User: The target is a bacterial cyclophilin-like domain-containing protein.

Target sequence: MGCAPHSTEPNPAESTENIAAMPAPAPQNSREDTANQISIRAGETVFTATLADNSSAQALKDLLRAGPLTVDLHDYNNMEKVGTLGTTLPENDERITTGPGDLILYQGNSLCIYYDTNTWDFTRLGKINGVTQAELKQALGEGDISVTLELLIPQ

Starting minibinder sequence: MSEEEIYEGFKEIMKPLKDLPEIVREVYEEIKEAKDADEVRDVLQKYAKEVKGDKEASMAFKLVLRQLIKATGDEEKAVELAKLFFARYLEEQ

Here is the predicted structure of the unmutated complex.
Amino acid sequence: MGCAPHSTEPNPAESTENIAAMPAPAPQNSREDTANQISIRAGETVFTATLADNSSAQALKDLLRAGPLTVDLHDYNNMEKVGTLGTTLPENDERITTGPGDLILYQGNSLCIYYDTNTWDFTRLGKINGVTQAELKQALGEGDISVTLELLIPQ
Amino acid sequence: MSEEEIYEGFKEIMKPLKDLPEIVREVYEEIKEAKDADEVRDVLQKYAKEVKGDKEASMAFKLVLRQLIKATGDEEKAVELAKLFFARYLEEQ
């Protein structure tokens, strides 16, 4: 037979023991992702990149706190774009095999954007997010190009 | 690619080093004993740092083994060719 349910309302509002749910560190994850993100503008294309966790990348980040940084890049052997930062940053060289999107500090004073492989002692500055070699080559072109690096501010 | 075509590419990379024959000879004397690609890189790194003020020469050392690996598709073969090509390059100078 049909039941007439008693409307005994559970009080979901009073059983919200949200207090046992410690504050999530979710803002920490967002802050860390945002704090280590930069943009790289090449002509009409804008990439985002994630900075490495080292003193070299921190020094680059410190430079960018003062404003956007423009670097004049030259193509080297159809493998990378390279240009002077105009200053010397701390080095943290390791044997690295590069790939598309790798951001390298070379000899303390040069920014390299790799779009091909090379194994050498490099300092990693970061990596361009989610990029293919073809996308990089199309955006950077075959010749000289100026790129502008800037801290990526959430919102 | 034939070995001769690869050697022509090697010579092109070596152009910035044409006025540094003593350095090139020292590189050869060390890499001829190298056991693998990393040992060759260690030697090339050492000399790339030594000529650091000559950016084109330093970059040549950064590229030379990499280009041999790319041309052969095989690190072991590239190491063998590096030894042969440095020796041949010095003989032809």

Model: Every structure and effect discussed here is predicted, with no binding measurements involved.

User: The binder's D38, on helix 3, forms a salt bridge with target R95. What does D38N do?

Model: Predicted affinity is essentially unchanged, so the starting design stays. N38 hydrogen-bonds to R95, which suggests that a neutral polar contact can stand in for the charge pair.

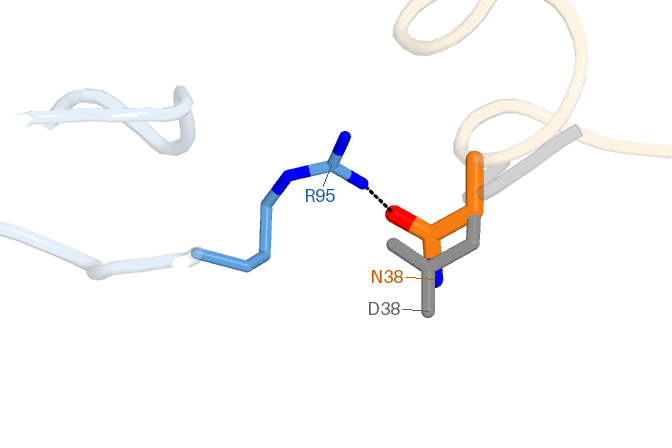
D38N is shown beside target R95, with the old side chain gray, the new one orange and target residues blue. Each close-up shows one of several predicted models, with close polar atoms joined by dashes; the text follows the consensus of the predictions, so the two can differ.

User: On binder helix 4, L63 rests against target Y76, N77 and M79. What about L63Q?

Model: It is predicted to strengthen binding, making this the best design so far. Q63 hydrogen-bonds to target N77 and E80. Its amide probably satisfies polar groups that leucine cannot.

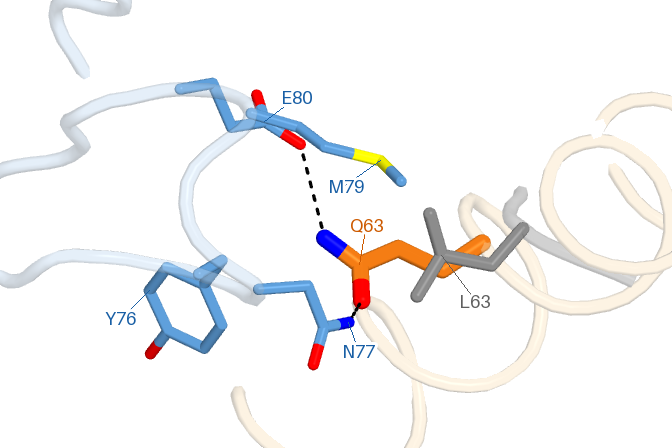
L63Q is shown with target Y76, N77, M79 and E80.

User: Binder F61 grazes target W120, and Q67 lies against target M79. What happens on adding F61L/Q67K?

Model: Predicted affinity rises, and both replacements carry forward. L61 and K67 only brush those same partners, but binder I13 now meets target N77, and Q63 hydrogen-bonds to the backbone of target Y76. The binder may settle into a better fit, though neither replacement can be credited alone.

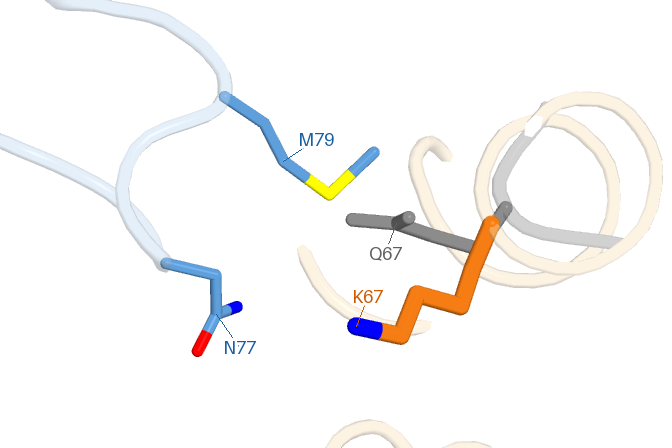
Q67K is shown with target N77 and M79.

User: Binder A48, on helix 3, lightly touches target Y106 and Q107. How does A48L fare?

Model: Predicted affinity falls relative to the best design so far. L48 only skims target W120, while binder Q45 loses hydrogen bonds to W120 and the backbone of target D121. The added bulk may disturb its neighbors.

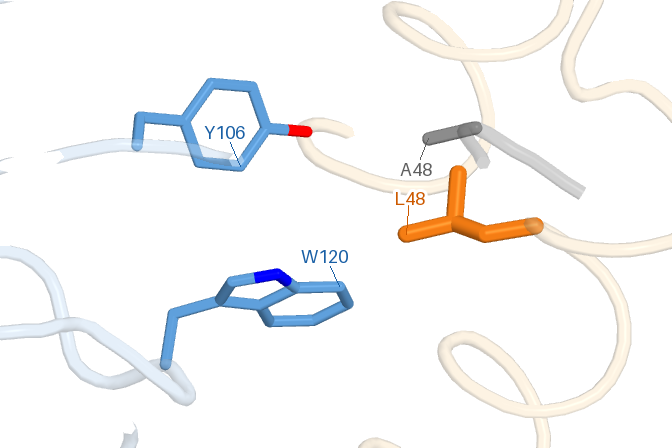
A48L is shown with target Y106 and W120.

User: Binder D42 pairs with target R95, and K55 hydrogen-bonds to target S110. What does D42E/K55W give?

Model: This mutant is predicted to weaken binding greatly. E42 keeps the salt bridge but approaches the like charge of target D121. W55 hydrogen-bonds to target Y76 and lies against V82, Y106 and S110. Charge repulsion or the bulky ring could be responsible, and their effects cannot be separated here.

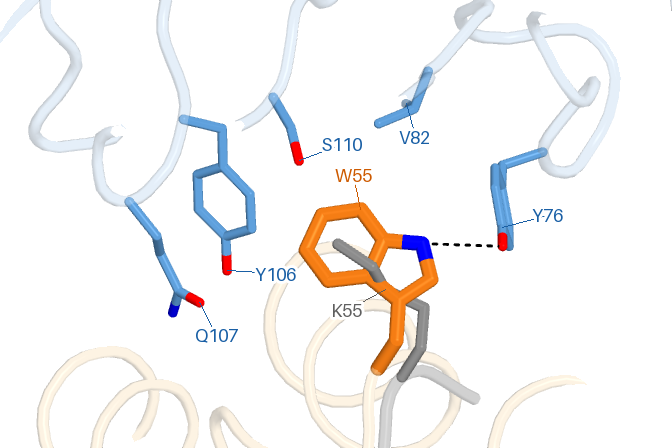
K55W is shown with target Y76, V82, Y106, Q107 and S110.

User: Returning to binder D38 and its salt bridge with target R95, what about D38M?

Model: Predicted affinity falls sharply. M38 touches R95 without a polar bond. Since asparagine is tolerated in the starting design, this position seems to need a polar partner for arginine more than a negative charge.

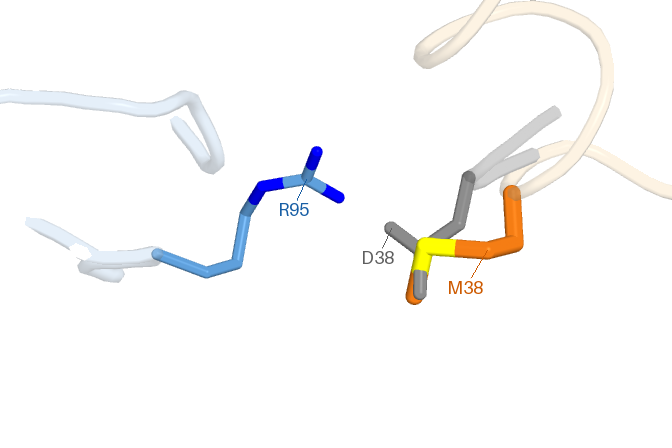
D38M is shown with target R95.

User: Binder Q63 hydrogen-bonds to target N77, E80 and the Y76 backbone, and contacts M79. What follows from Q63M?

Model: Binding is predicted to weaken, so Q63 stays. Methionine still sits against target Y76 and M79 but loses the hydrogen bonds. Both leucine and methionine trail glutamine, pointing to polar bonding as its advantage.

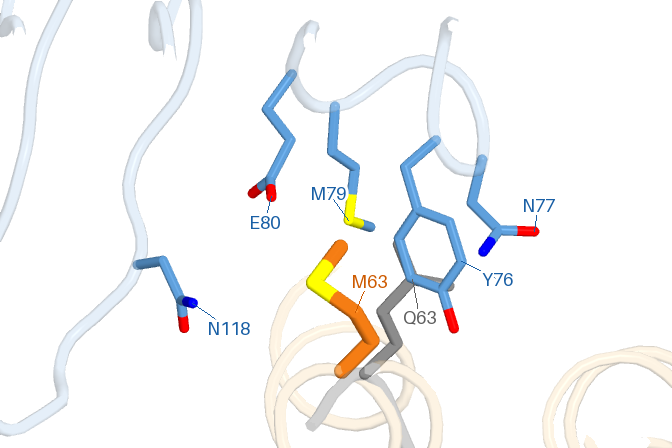
Q63M is shown with target Y76, N77, M79, E80 and N118.

User: Binder R41 lies along target R95, T119 and W120 and hydrogen-bonds to the T119 backbone. A48 grazes target Y106 and Q107. How does R41K/A48S do?

Model: Predicted affinity falls steeply. K41 retains only the W120 contact, S48 makes only glancing contacts, and binder D38 loses its salt bridge to target R95. Arginine may help organize this patch, although this mutant does not isolate its role.

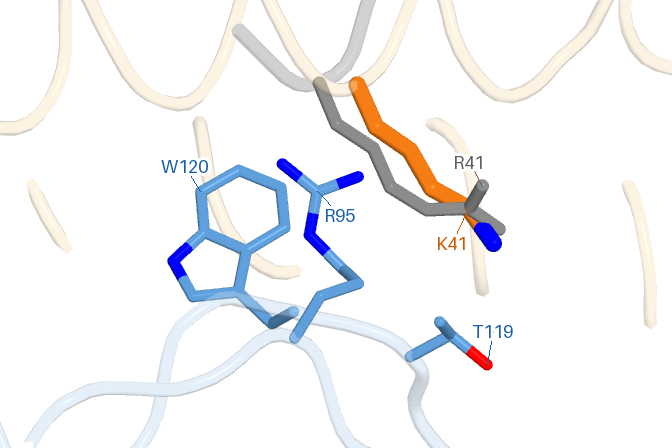
R41K is shown with target R95, T119 and W120.

User: On helix 4, binder R66 forms a salt bridge with target E80, contacts M79 and N118, and hydrogen-bonds to the M79 and T117 backbones. What about R66Q?

Model: The replacement is predicted to strengthen binding and joins the best design so far. Q66 nestles against target M79, T117 and N118, hydrogen-bonding to T117. New hydrogen bonds also link the binder's K62 backbone to target N118, and K67 to the backbone of target N77. The shorter side chain may seat the helix better against these loops, outweighing the lost salt bridge.

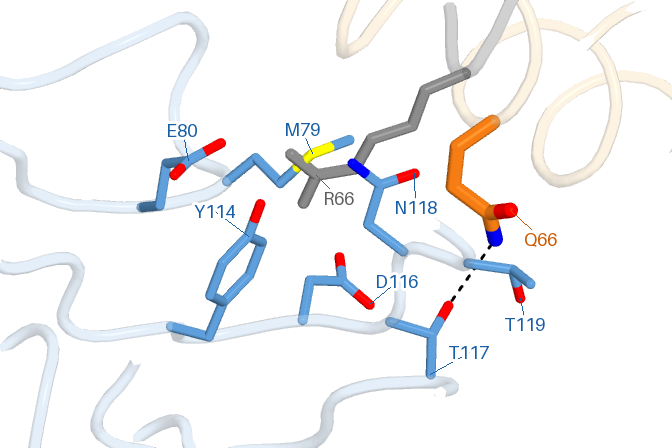
R66Q is shown with target M79, E80, Y114 and D116 through T119.

User: Binder M59 sits against target Y76, V82 and Y106. What does M59K do?

Model: It is predicted to weaken binding substantially. K59 reaches Y76 and V82 but loses Y106. Placing a charge on this largely hydrophobic patch is probably costly.

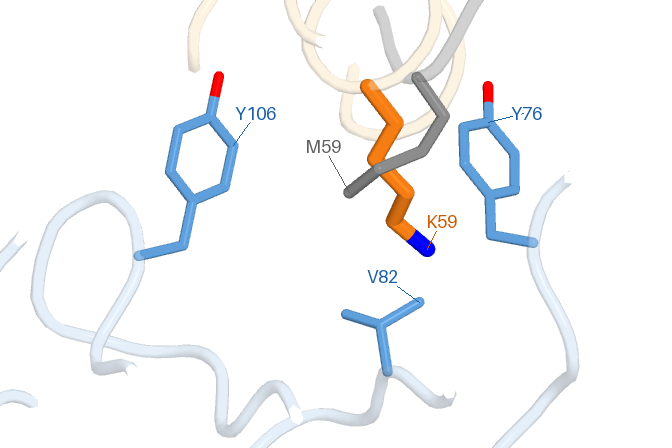
M59K is shown with target Y76, V82 and Y106.

User: Binder R41 now contacts target R95 and T119, bonding to the latter's backbone, while E56 just reaches target Y76. And R41Y/E56W?

Model: There is a large fall in predicted affinity. Y41 meets target T119 and W120 but gives up R95 and the backbone bond. W56 lies against target Y76 and V82, its backbone hydrogen-bonding to Y76. The aromatic contacts may not repay the loss of arginine, though either replacement could be responsible.

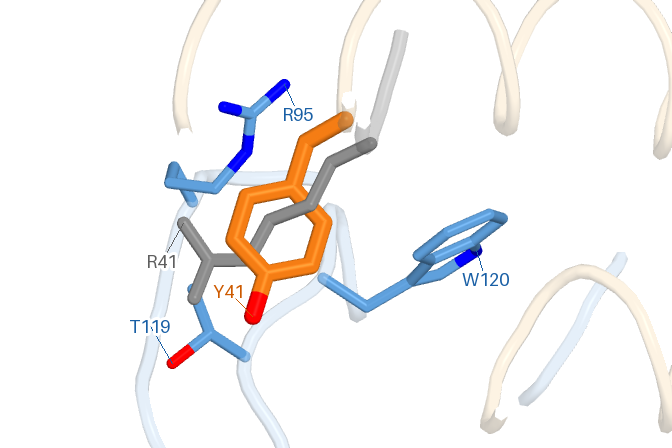
R41Y is shown with target R95, T119 and W120.

User: Binder A48 skims target Y106, Q107 and W120, and K49 also skims Q107. What comes of A48S/K49L?

Model: Predicted affinity holds about level, and neither replacement is kept. S48 remains peripheral, L49 makes fuller contact with Q107, and binder K62 loses its hydrogen bond to target Y114. Small gains and losses may cancel.

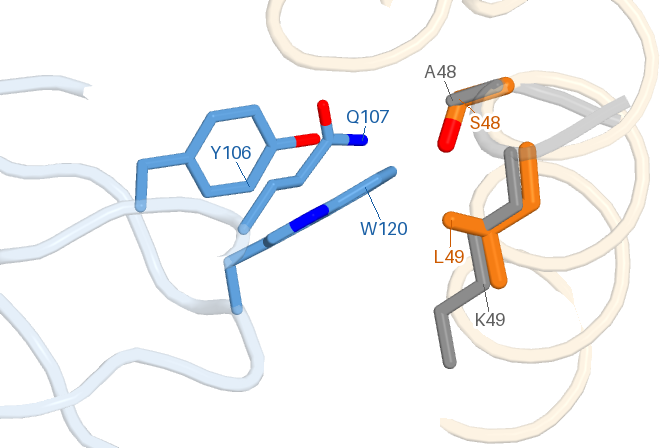
A48S/K49L is shown with target Y106, Q107 and W120.

User: What about R41K alone, given the binder arginine's contacts with target R95 and T119?

Model: Predicted affinity falls. K41 keeps the T119 backbone bond, hydrogen-bonds to target N118 and touches W120, but leaves R95. Every replacement tried here loses that contact, suggesting that arginine's long reach and flat tip matter.

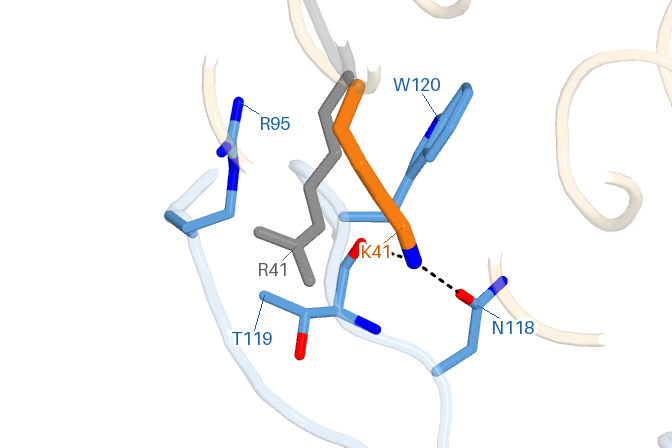
R41K is shown with target R95, N118, T119 and W120.

User: Binder L44 leans on target W120. Q66 contacts target M79, T117 and N118, hydrogen-bonding to T117. How does L44I/Q66H fare?

Model: Binding is predicted to weaken markedly. I44 still meets W120, and H66 keeps M79 and N118 while bonding to the T117 backbone. Binder K67 loses contact with target M79. Isoleucine's branching or histidine's rigid ring may fit poorly, but the contacts do not explain so large a drop.

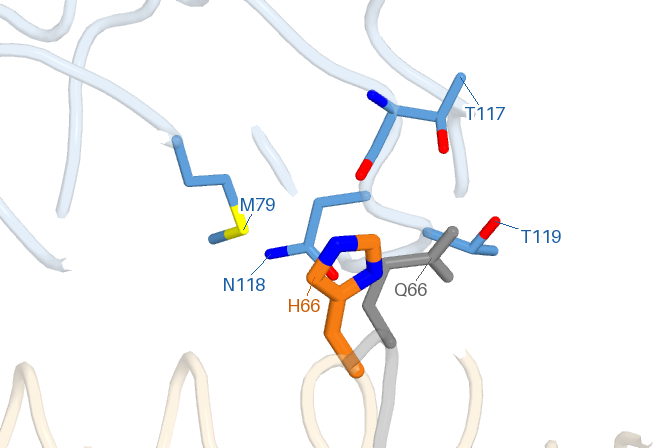
Q66H is shown with target M79, T117, N118 and T119.

User: Binder K62 lies among target Y106, W120 and F122, forms a salt bridge with E80 and hydrogen-bonds to Y114. What does K62Y do?

Model: Predicted affinity falls a long way. Y62 keeps the aromatic neighbors and hydrogen-bonds to target E80 and Y114, but the salt bridge is gone. The site probably favors a slender chain that passes between the rings and brings a positive charge to E80.

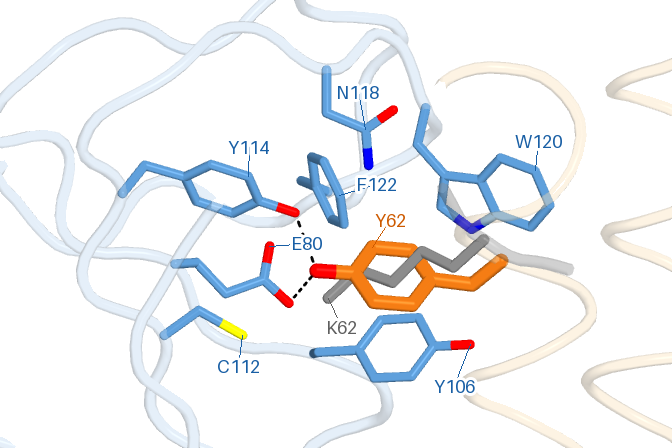
K62Y is shown with target E80, Y106, C112, Y114, N118, W120 and F122.

User: Which design is best overall?

Model: The F61L/L63Q/R66Q/Q67K mutant, which is predicted to bind far more strongly than the start and has a confidently modelled interface.

Its sequence: MSEEEIYEGFKEIMKPLKDLPEIVREVYEEIKEAKDADEVRDVLQKYAKEVKGDKEASMALKQVLQKLIKATGDEEKAVELAKLFFARYLEEQ

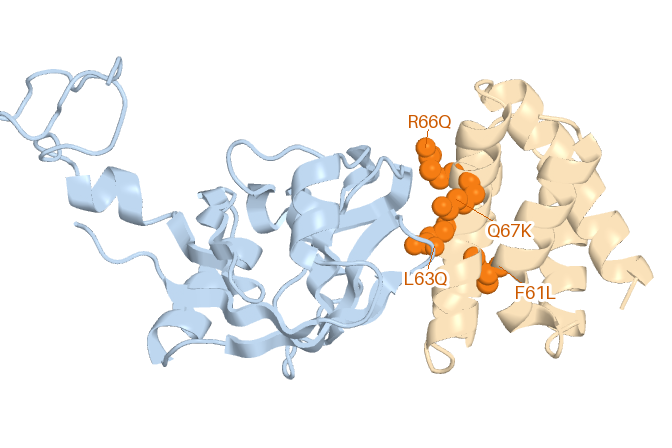
The final complex is shown with the target pale blue, the binder pale orange and side chains that differ from the start as orange spheres.

User: What does this target want from a binder?

Model: On binder helix 3, the predictions favor polar partners for target R95: aspartate or asparagine at 38, alongside D42. They prefer arginine at 41, spanning target R95 and T119. Binder L44 and Q45 cover target W120, though neither is tested alone.

On helix 4, they favor hydrophobic M59 against target Y76, V82 and Y106, and K62 reaching past aromatic rings to target E80. Glutamines at 63 and 66 supply hydrogen bonds around target N77 and T117. Binder K70 pairs with target D116 but is untested.

The predictions argue against hydrophobic side chains at binder positions 38 and 63, lysine at 41 or 59, leucine at 48 and tyrosine at 62. Every mutant that adds an aromatic ring lowers predicted affinity, although most carry another replacement too.